Sequence changes in a minibinder against ribosomal RNA large subunit methyltransferase H

The target was ribosomal RNA large subunit methyltransferase H from Fibrobacter sp.

Target sequence: MAETVLNLKIIATGKMKDRSLITLVQDYIERISHDARLQVVEIRDSDPESEGRKIAELIKKDPGHTVVLSEEGRQFDSVAFSKYVTSVTGKITFVIGGPTGLSPSVKKSANLLLSLSSMTFTHEIARMLLMEQIYRAVSIIRHRSYHK

Starting minibinder sequence: EEEEEDDDDYYVIEFTVELRSGRVVSYRVLIPKDEVSADEVAEEAKREADLYRAEEDEAEEDLRRR

The two are predicted to dock like this:
């Protein structure tokens, strides 16, 4: 169980501008990749309607278990989230929107709507938090000391 | 030389980073064609590669556009 290779994909929208957040996100992506197969797709589209259509197309083209971040989604503690990640067989695709949010059609396509908090974050901070929480979940699955 | 491998409406920057463990992370960046030129995409691809490979810059540009 702890030796299962996780297959993860991230679809994120919006360009990150804050160099500190870029560095943190890159660091977490590299850490996640030591224990999981990871693909990252970033959509830099300023038109929210075309952005949503592209996300929906990418989900359809690469089907799997889709987790879409949305403020109204389900919240987990870290252990519960790690158990959820472990429970999925095959690819897990996390979708996180940019400054304009995600279209209703993208949210409807999700197997799970995930909320990190009832508070609102900028898209750059939310992306960093998602990466950290994924890494924490992977660390719990691998019984590493990161989560205490 | 560089061939733009496009989605219908998007330029695609594609590159990979190999970790010391041998595991590879693949990145794809999609940029709408009506927001940038091909030259701007090439420059952006170079910046992205530099961010991920600051010390070990590869001579061949990973500008696979699909």
């Amino acid at each position: 169980m702890a030796e299962t290779v996780l297959n993860l994909k991230i679809i994120a929208t919006g360009k990150m501008k804050d160099r500190s957040l870029i560095t943190l996100v890159q660091d977490y992506i590299e850490r996640i990749s030591h224990d999981a197969r990871l693909q990252v797709v970033e959509i830099r589209d300023s038109d929210p309607e075309s952005e949503g259509r592209k996300i929906a197309e990418l989900i359809k083209k690469d089907p799997g278990h889709t987790v879409v971040l949305s403020e109204e989604g389900r919240q987990f503690d870290s252990v519960a989230f790690s158990k959820y990640v472990t429970s999925v067989t095959g690819k897990i695709t996390f979708v996180i929107g940019g400054p304009t949010g995600l279209s209703p059609s993208v949210k409807k396509s999700a197997n799970l709507l995930l909320s990190l908090s009832s508070m609102t974050f900028t898209h750059e901070i939310a992306r960093m938090l998602l990466m950290e929480q994924i890494y924490r979940a992977v660390s719990i699955i691998r019984h590493r000391s990161y989560h205490k | 030389e560089e061939e733009e491998e496009d989605d219908d409406d998007y330029y695609v920057i594609e590159f990979t980073v190999e970790l010391r463990s041998g595991r590879v992370v693949s990145y794809r960046v999609l940029i709408p064609k009506d927001e940038v030129s091909a030259d701007e995409v090439a420059e952006e691809a170079k910046r992205e590669a530099d961010l991920y490979r600051a010390e070990e810059d590869e001579a061949e540009e990973d500008l696979r556009r699909r």

All structures and effects described here were predicted by computer, and none was confirmed by experiment.

The first candidate changed the binder by Y10D, R23S and R64G, and computed binding went down. Binder Y10 had hydrogen-bonded to target D45 and the S50 backbone while resting against D45 and K54, and binder R23 had contacted target S33. R64 had no stable partner. The candidate could not be placed reliably, perhaps because aspartate removed the ring and brought negative charge near target D45.

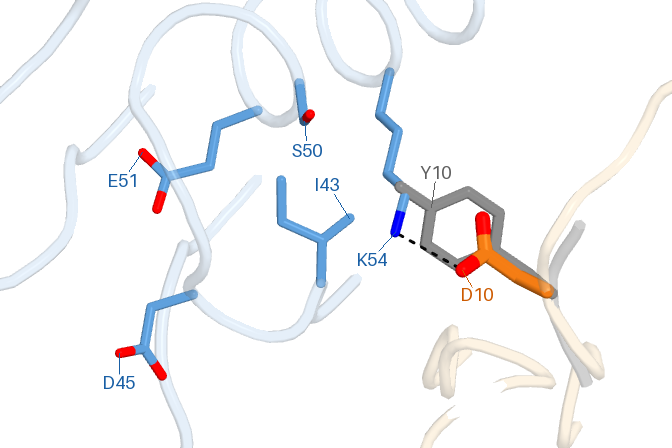
Y10D with target D45, S50 and K54, showing the old side chain in gray, the new one in orange and target residues in blue. Only one of the repeated predictions is pictured each time, with dashes for its possible hydrogen bonds; only those that persist from model to model count as bonds in the text.

The single change E56A raised computed binding. The glutamate, in the binder's helix, had made no lasting contact, and the alanine only grazed target Q26. Removing a long, charged side chain may have let the helix sit more comfortably against the target. This candidate became the parent sequence.

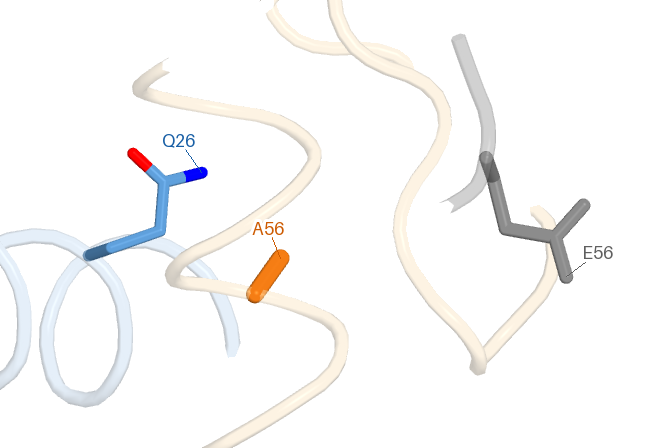
E56A with target Q26, the old binder overlaid on the new pose.

With S26Q, D34N and E48R, computed binding fell sharply. Binder S26 had paired backbones with target V40, binder E48 had formed a salt bridge with target R44, and D34 had no regular partner. No dependable pose emerged, although arginine facing R44 could plausibly have replaced attraction with repulsion.

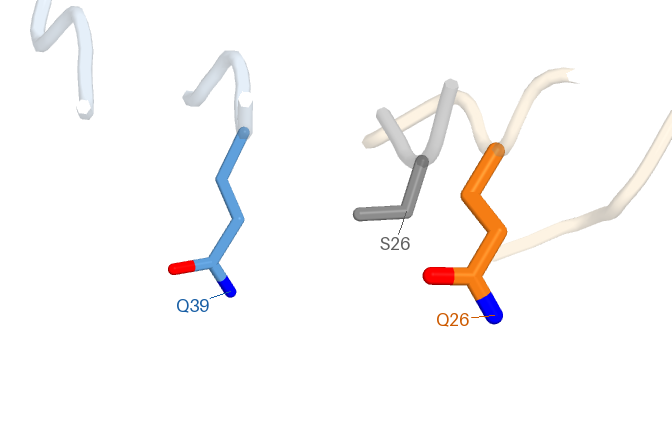
S26Q with target Q39, overlaid on the earlier design's pose.

L19Y, S26P and E48T together sent computed binding far up. On the binder's second strand, L19 had leaned on target E30, whereas tyrosine reached both I29 and E30 and hydrogen-bonded to Q26. Its ring and hydroxyl seemed suited to this partly polar helix surface. On the third strand, proline kept the backbone bond to target V40, which its carbonyl can still accept, and added packing against Q39. Threonine gave up the salt bridge to target R44. No change could be credited alone, and all three entered the parent sequence.

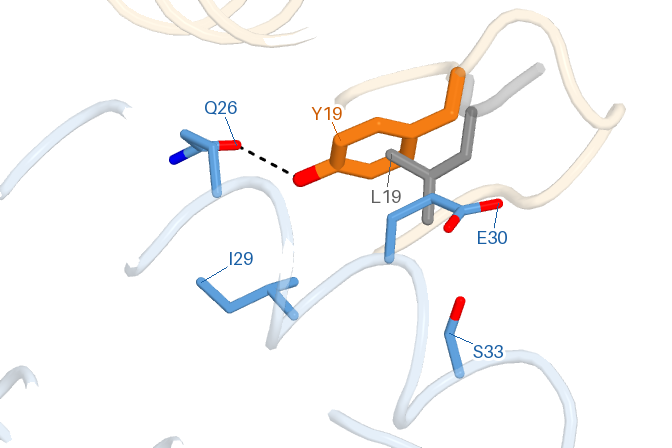
L19Y with target Q26, I29, E30 and S33.

Computed binding dropped steeply with E2W, V29R and L30K. Binder E2 had no steady contact, but V29 had rested on target R44, and L30 had paired backbones with target E42 and R44 while packing against I43 and K54. The new pose was uncertain. Positive charges beside target R44 and K54 were a likely problem.

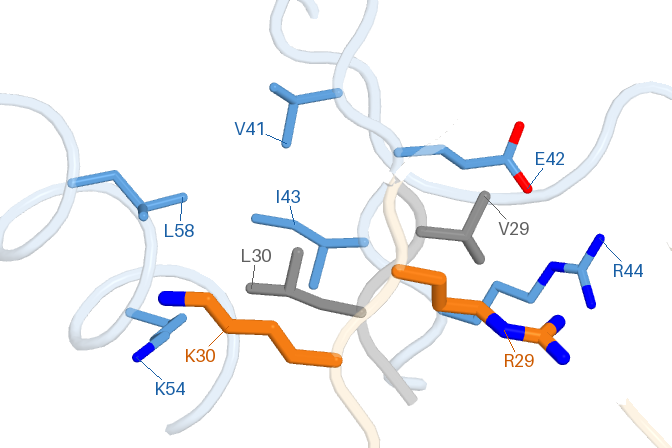
V29R and L30K with target I43, R44 and K54, overlaid on the earlier design's pose.

The combination Y10D, Y27F and I31E also took computed binding far down. It removed the binder's Y10 ring and the hydroxyl of Y27, a residue that had hydrogen-bonded to target Q26. It also put a charge in place of I31, which had brushed target R44. Without a trustworthy pose, these effects could not be separated.

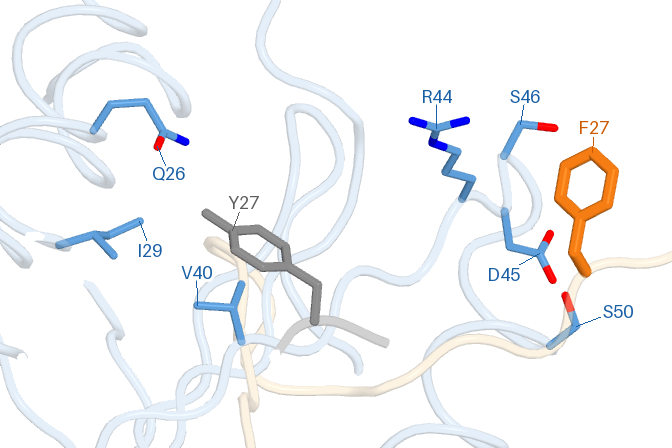
Y27F with target Q26, I29 and V40, overlaid on the earlier design's pose.

S21N, E44D and T48S produced a large fall in computed binding. In a binder loop, N21 merely touched target E30, to which serine had hydrogen-bonded. Yet binder D44 gained salt bridges with target K15 and R44, and S48 hydrogen-bonded to R44. Binder L51 and Y52 moved from target K15 toward I22. These mixed shifts did not explain so large a loss.

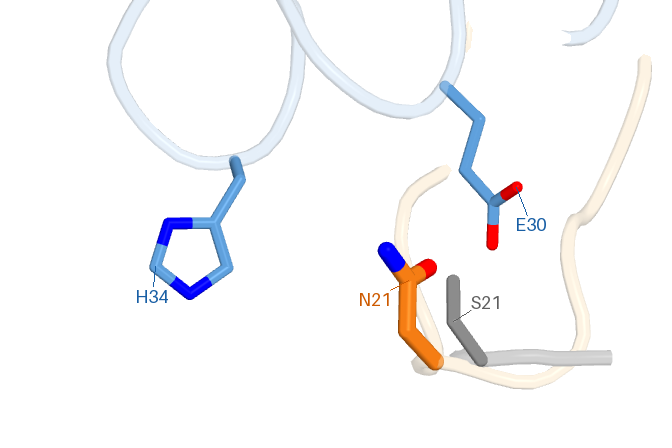
S21N with target E30 and H34.

For D6T, I31F and E60W, computed binding went up. On the binder's third strand, phenylalanine packed against target R44, which isoleucine had hardly reached. An aromatic face suits arginine's flat, charged end, making this a plausible source of the gain. Binder positions 6 and 60 made no stable contact before or after, but losing their negative charges may also have mattered. All three changes were carried into the parent sequence.

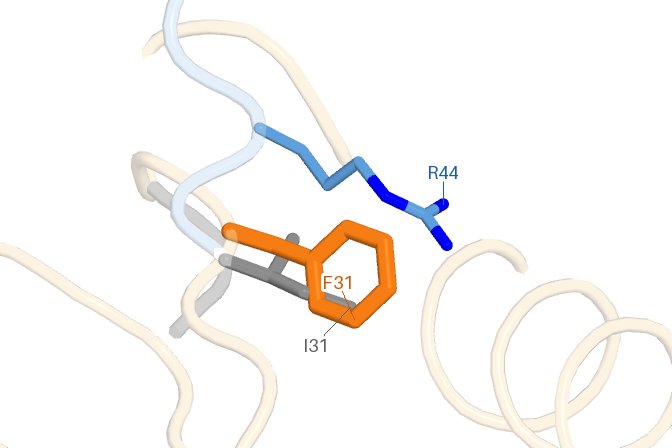
I31F with target R44.

Y10I, Y27V and R28K lowered computed binding greatly. Binder I10 still touched target K54 but lost the hydrogen bonds to D45 and S50, while V27 kept target V40 but lost the bond to Q26. K28 preserved the backbone pairing. The salt bridge from binder D7 to target K54 also disappeared. Nonpolar packing apparently could not replace what the tyrosines had supplied.

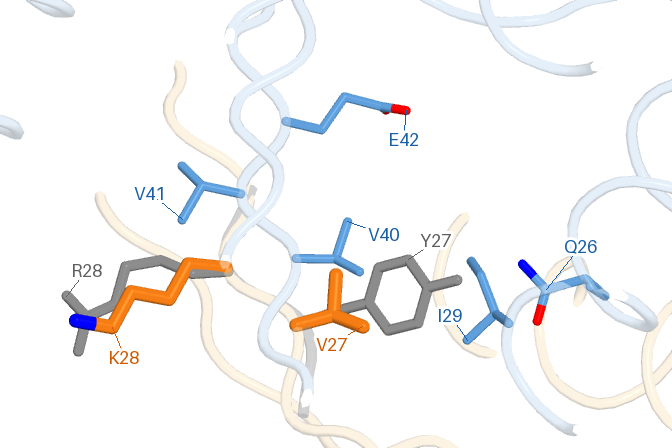
Y27V and R28K with target Q26, V40, V41 and E42.

R20K, R23N and R28E left computed binding about level. Binder position 20 stayed without a partner, and N23 hydrogen-bonded to target S33 and H34, the residues arginine had contacted. Binder E28 retained the backbone bonds to target V40 and E42. The main polar links survived, and the parent sequence was kept.

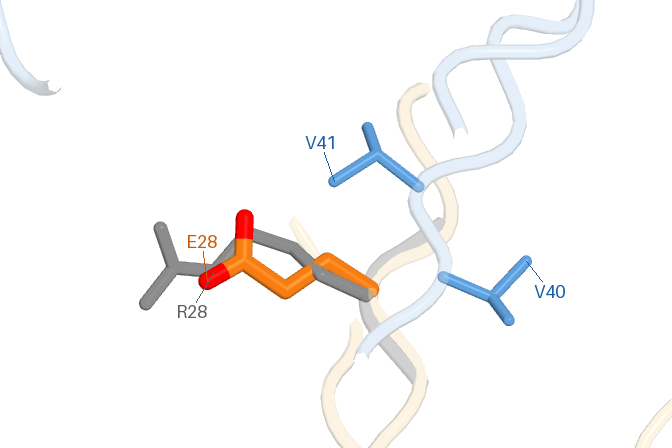
R28E with target V40 and V41.

Computed binding declined with R23L, E44I and L63F. Binder L23 lay against target E30, S33 and H34 but could not keep the hydrogen bond to H34. In the current parent sequence, binder E44 had formed salt bridges with target K15 and R44, and isoleucine lost both. Binder F63 added target L24 to its D27 contact, but extra packing seemingly did not offset the polar losses.

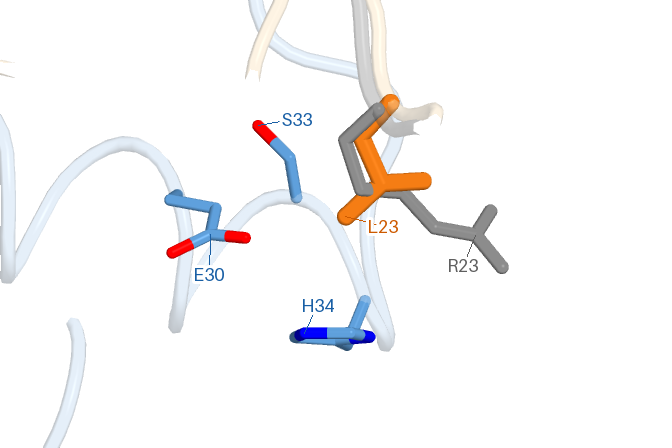
R23L with target E30, S33 and H34.

V29I, E55R and L63K made little difference to computed binding. Binder I29 packed against target E42 and R44 as valine had. In the binder's helix, R55 kept its contacts with target I22 and T23 but turned a salt bridge with R19 into a meeting of like charges. Binder K63 gained salt bridges with target D27 and E30, though close to R31. Gains and losses may have cancelled, and the changes were not retained.

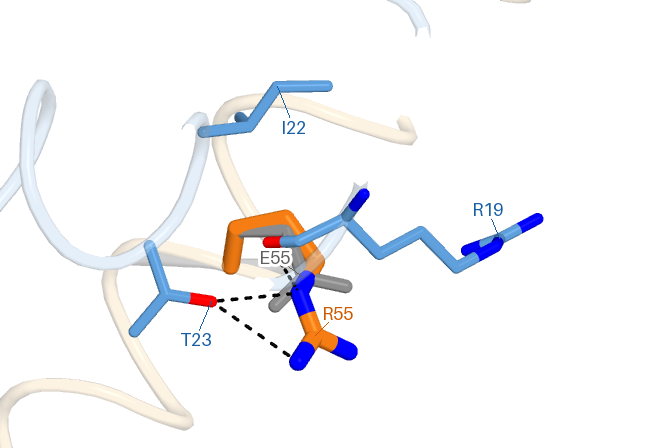
E55R with target R19, I22 and T23.

After P26S, T48Y and A56D, computed binding was much lower. Binder S26 kept the backbone bond to target V40 but lost the packing against Q39. Binder D56 no longer touched target Q26, and binder Y19 lost its hold on that residue too. Y48 hydrogen-bonded to target E42 as well as R44, but binder R47 now sat near the positive target K15 and R44. The larger residues at 48 and 56 may have disturbed the helix's fit.

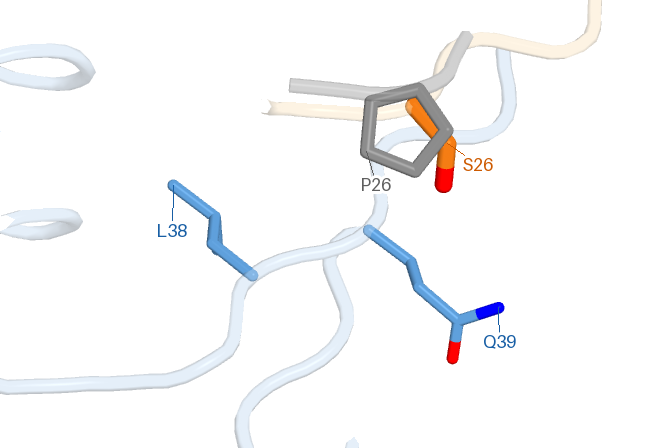
P26S with target L38 and Q39.

Y10N, V17E and E35D drove computed binding far down. The pose shifted, and binder N10 lost the tyrosine's contacts, only skimming target V41. Binder E17 gave up valine's light touch on target Q26, while D35 left target S46 for I43, R44 and K54. This fitted an anchoring role for Y10, although it was never changed alone.

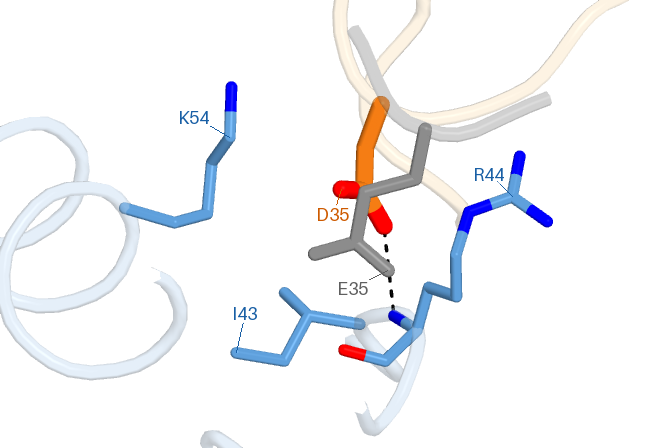
E35D with target I43, R44 and K54, the old binder overlaid on the new pose.

With R28E alone, computed binding held steady. Both arginine and glutamate paired backbones with target V40 and E42. Such bonds do not involve the side chain, which probably explained why reversing the charge was tolerated. The parent sequence stayed as it was.

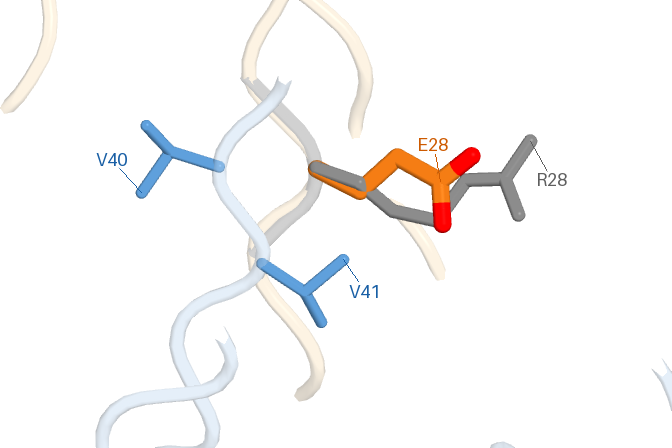
R28E with target V40 and V41.

E35Q left computed binding essentially unchanged. In the binder loop, glutamine kept the hydrogen bonds to target S46 and replaced a like-charge approach to D45 with another hydrogen bond. The contacts looked more favorable but brought no clear benefit, and the change was not kept.

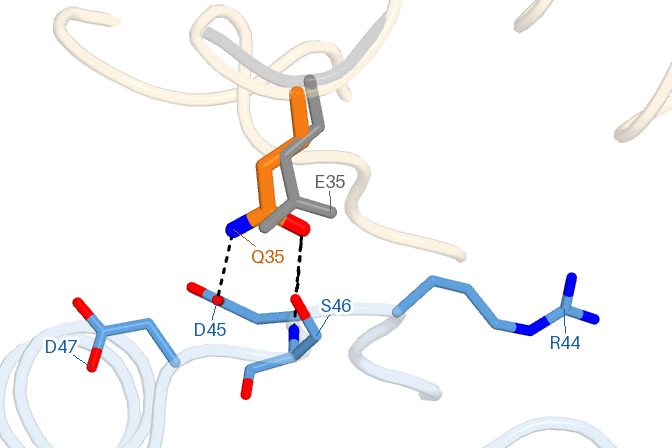
E35Q with target D45 and S46.

The best design carried D6T, L19Y, S26P, I31F, E48T, E56A and E60W. Its computed binding was far above that of the starting binder, and its interface was predicted with confidence.

Final sequence: EEEEETDDDYYVIEFTVEYRSGRVVPYRVLFPKDEVSADEVAEEAKRTADLYRAEADEAWEDLRRR

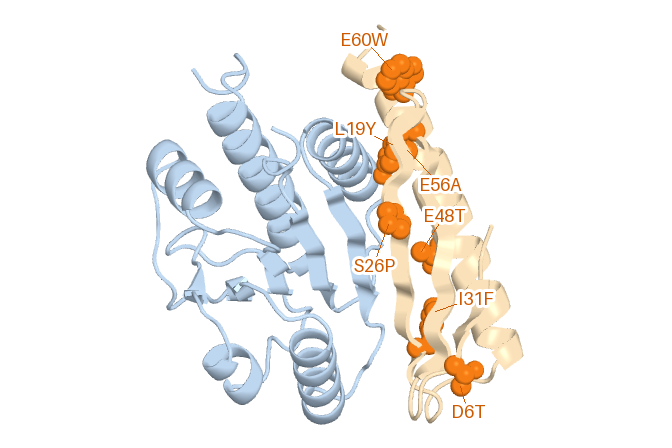
The final complex, with the target in pale blue, the binder in pale orange and side chains that differ from the start as orange spheres.

The predictions favored a binder strand paired with target V40, E42 and R44 through the backbones of binder positions 26, 28 and 30. Position 28 accepted either charge, while the favored side chains nearby were nonpolar: proline at 26, valine or isoleucine at 29, leucine at 30 and phenylalanine at 31. Tyrosines at binder positions 10, 19 and 27 combined packing with hydrogen bonds, the first to target D45 and S50 and the others to Q26. Smaller polar links came from binder S21 to target E30, arginine or asparagine at 23 to H34, and glutamate or glutamine at 35 to S46.

In the binder's helix, the predictions favored glutamate at 44 facing target K15 and R44, threonine at 48, and a small alanine at 56 beside target Q26. They disfavored candidates that replaced Y10, stripped the hydroxyl from Y27, put positive charge at 29, 30 or 48, or traded polar links for nonpolar bulk. Apart from E56A, R28E and E35Q, these preferences were inferred from changes made in groups.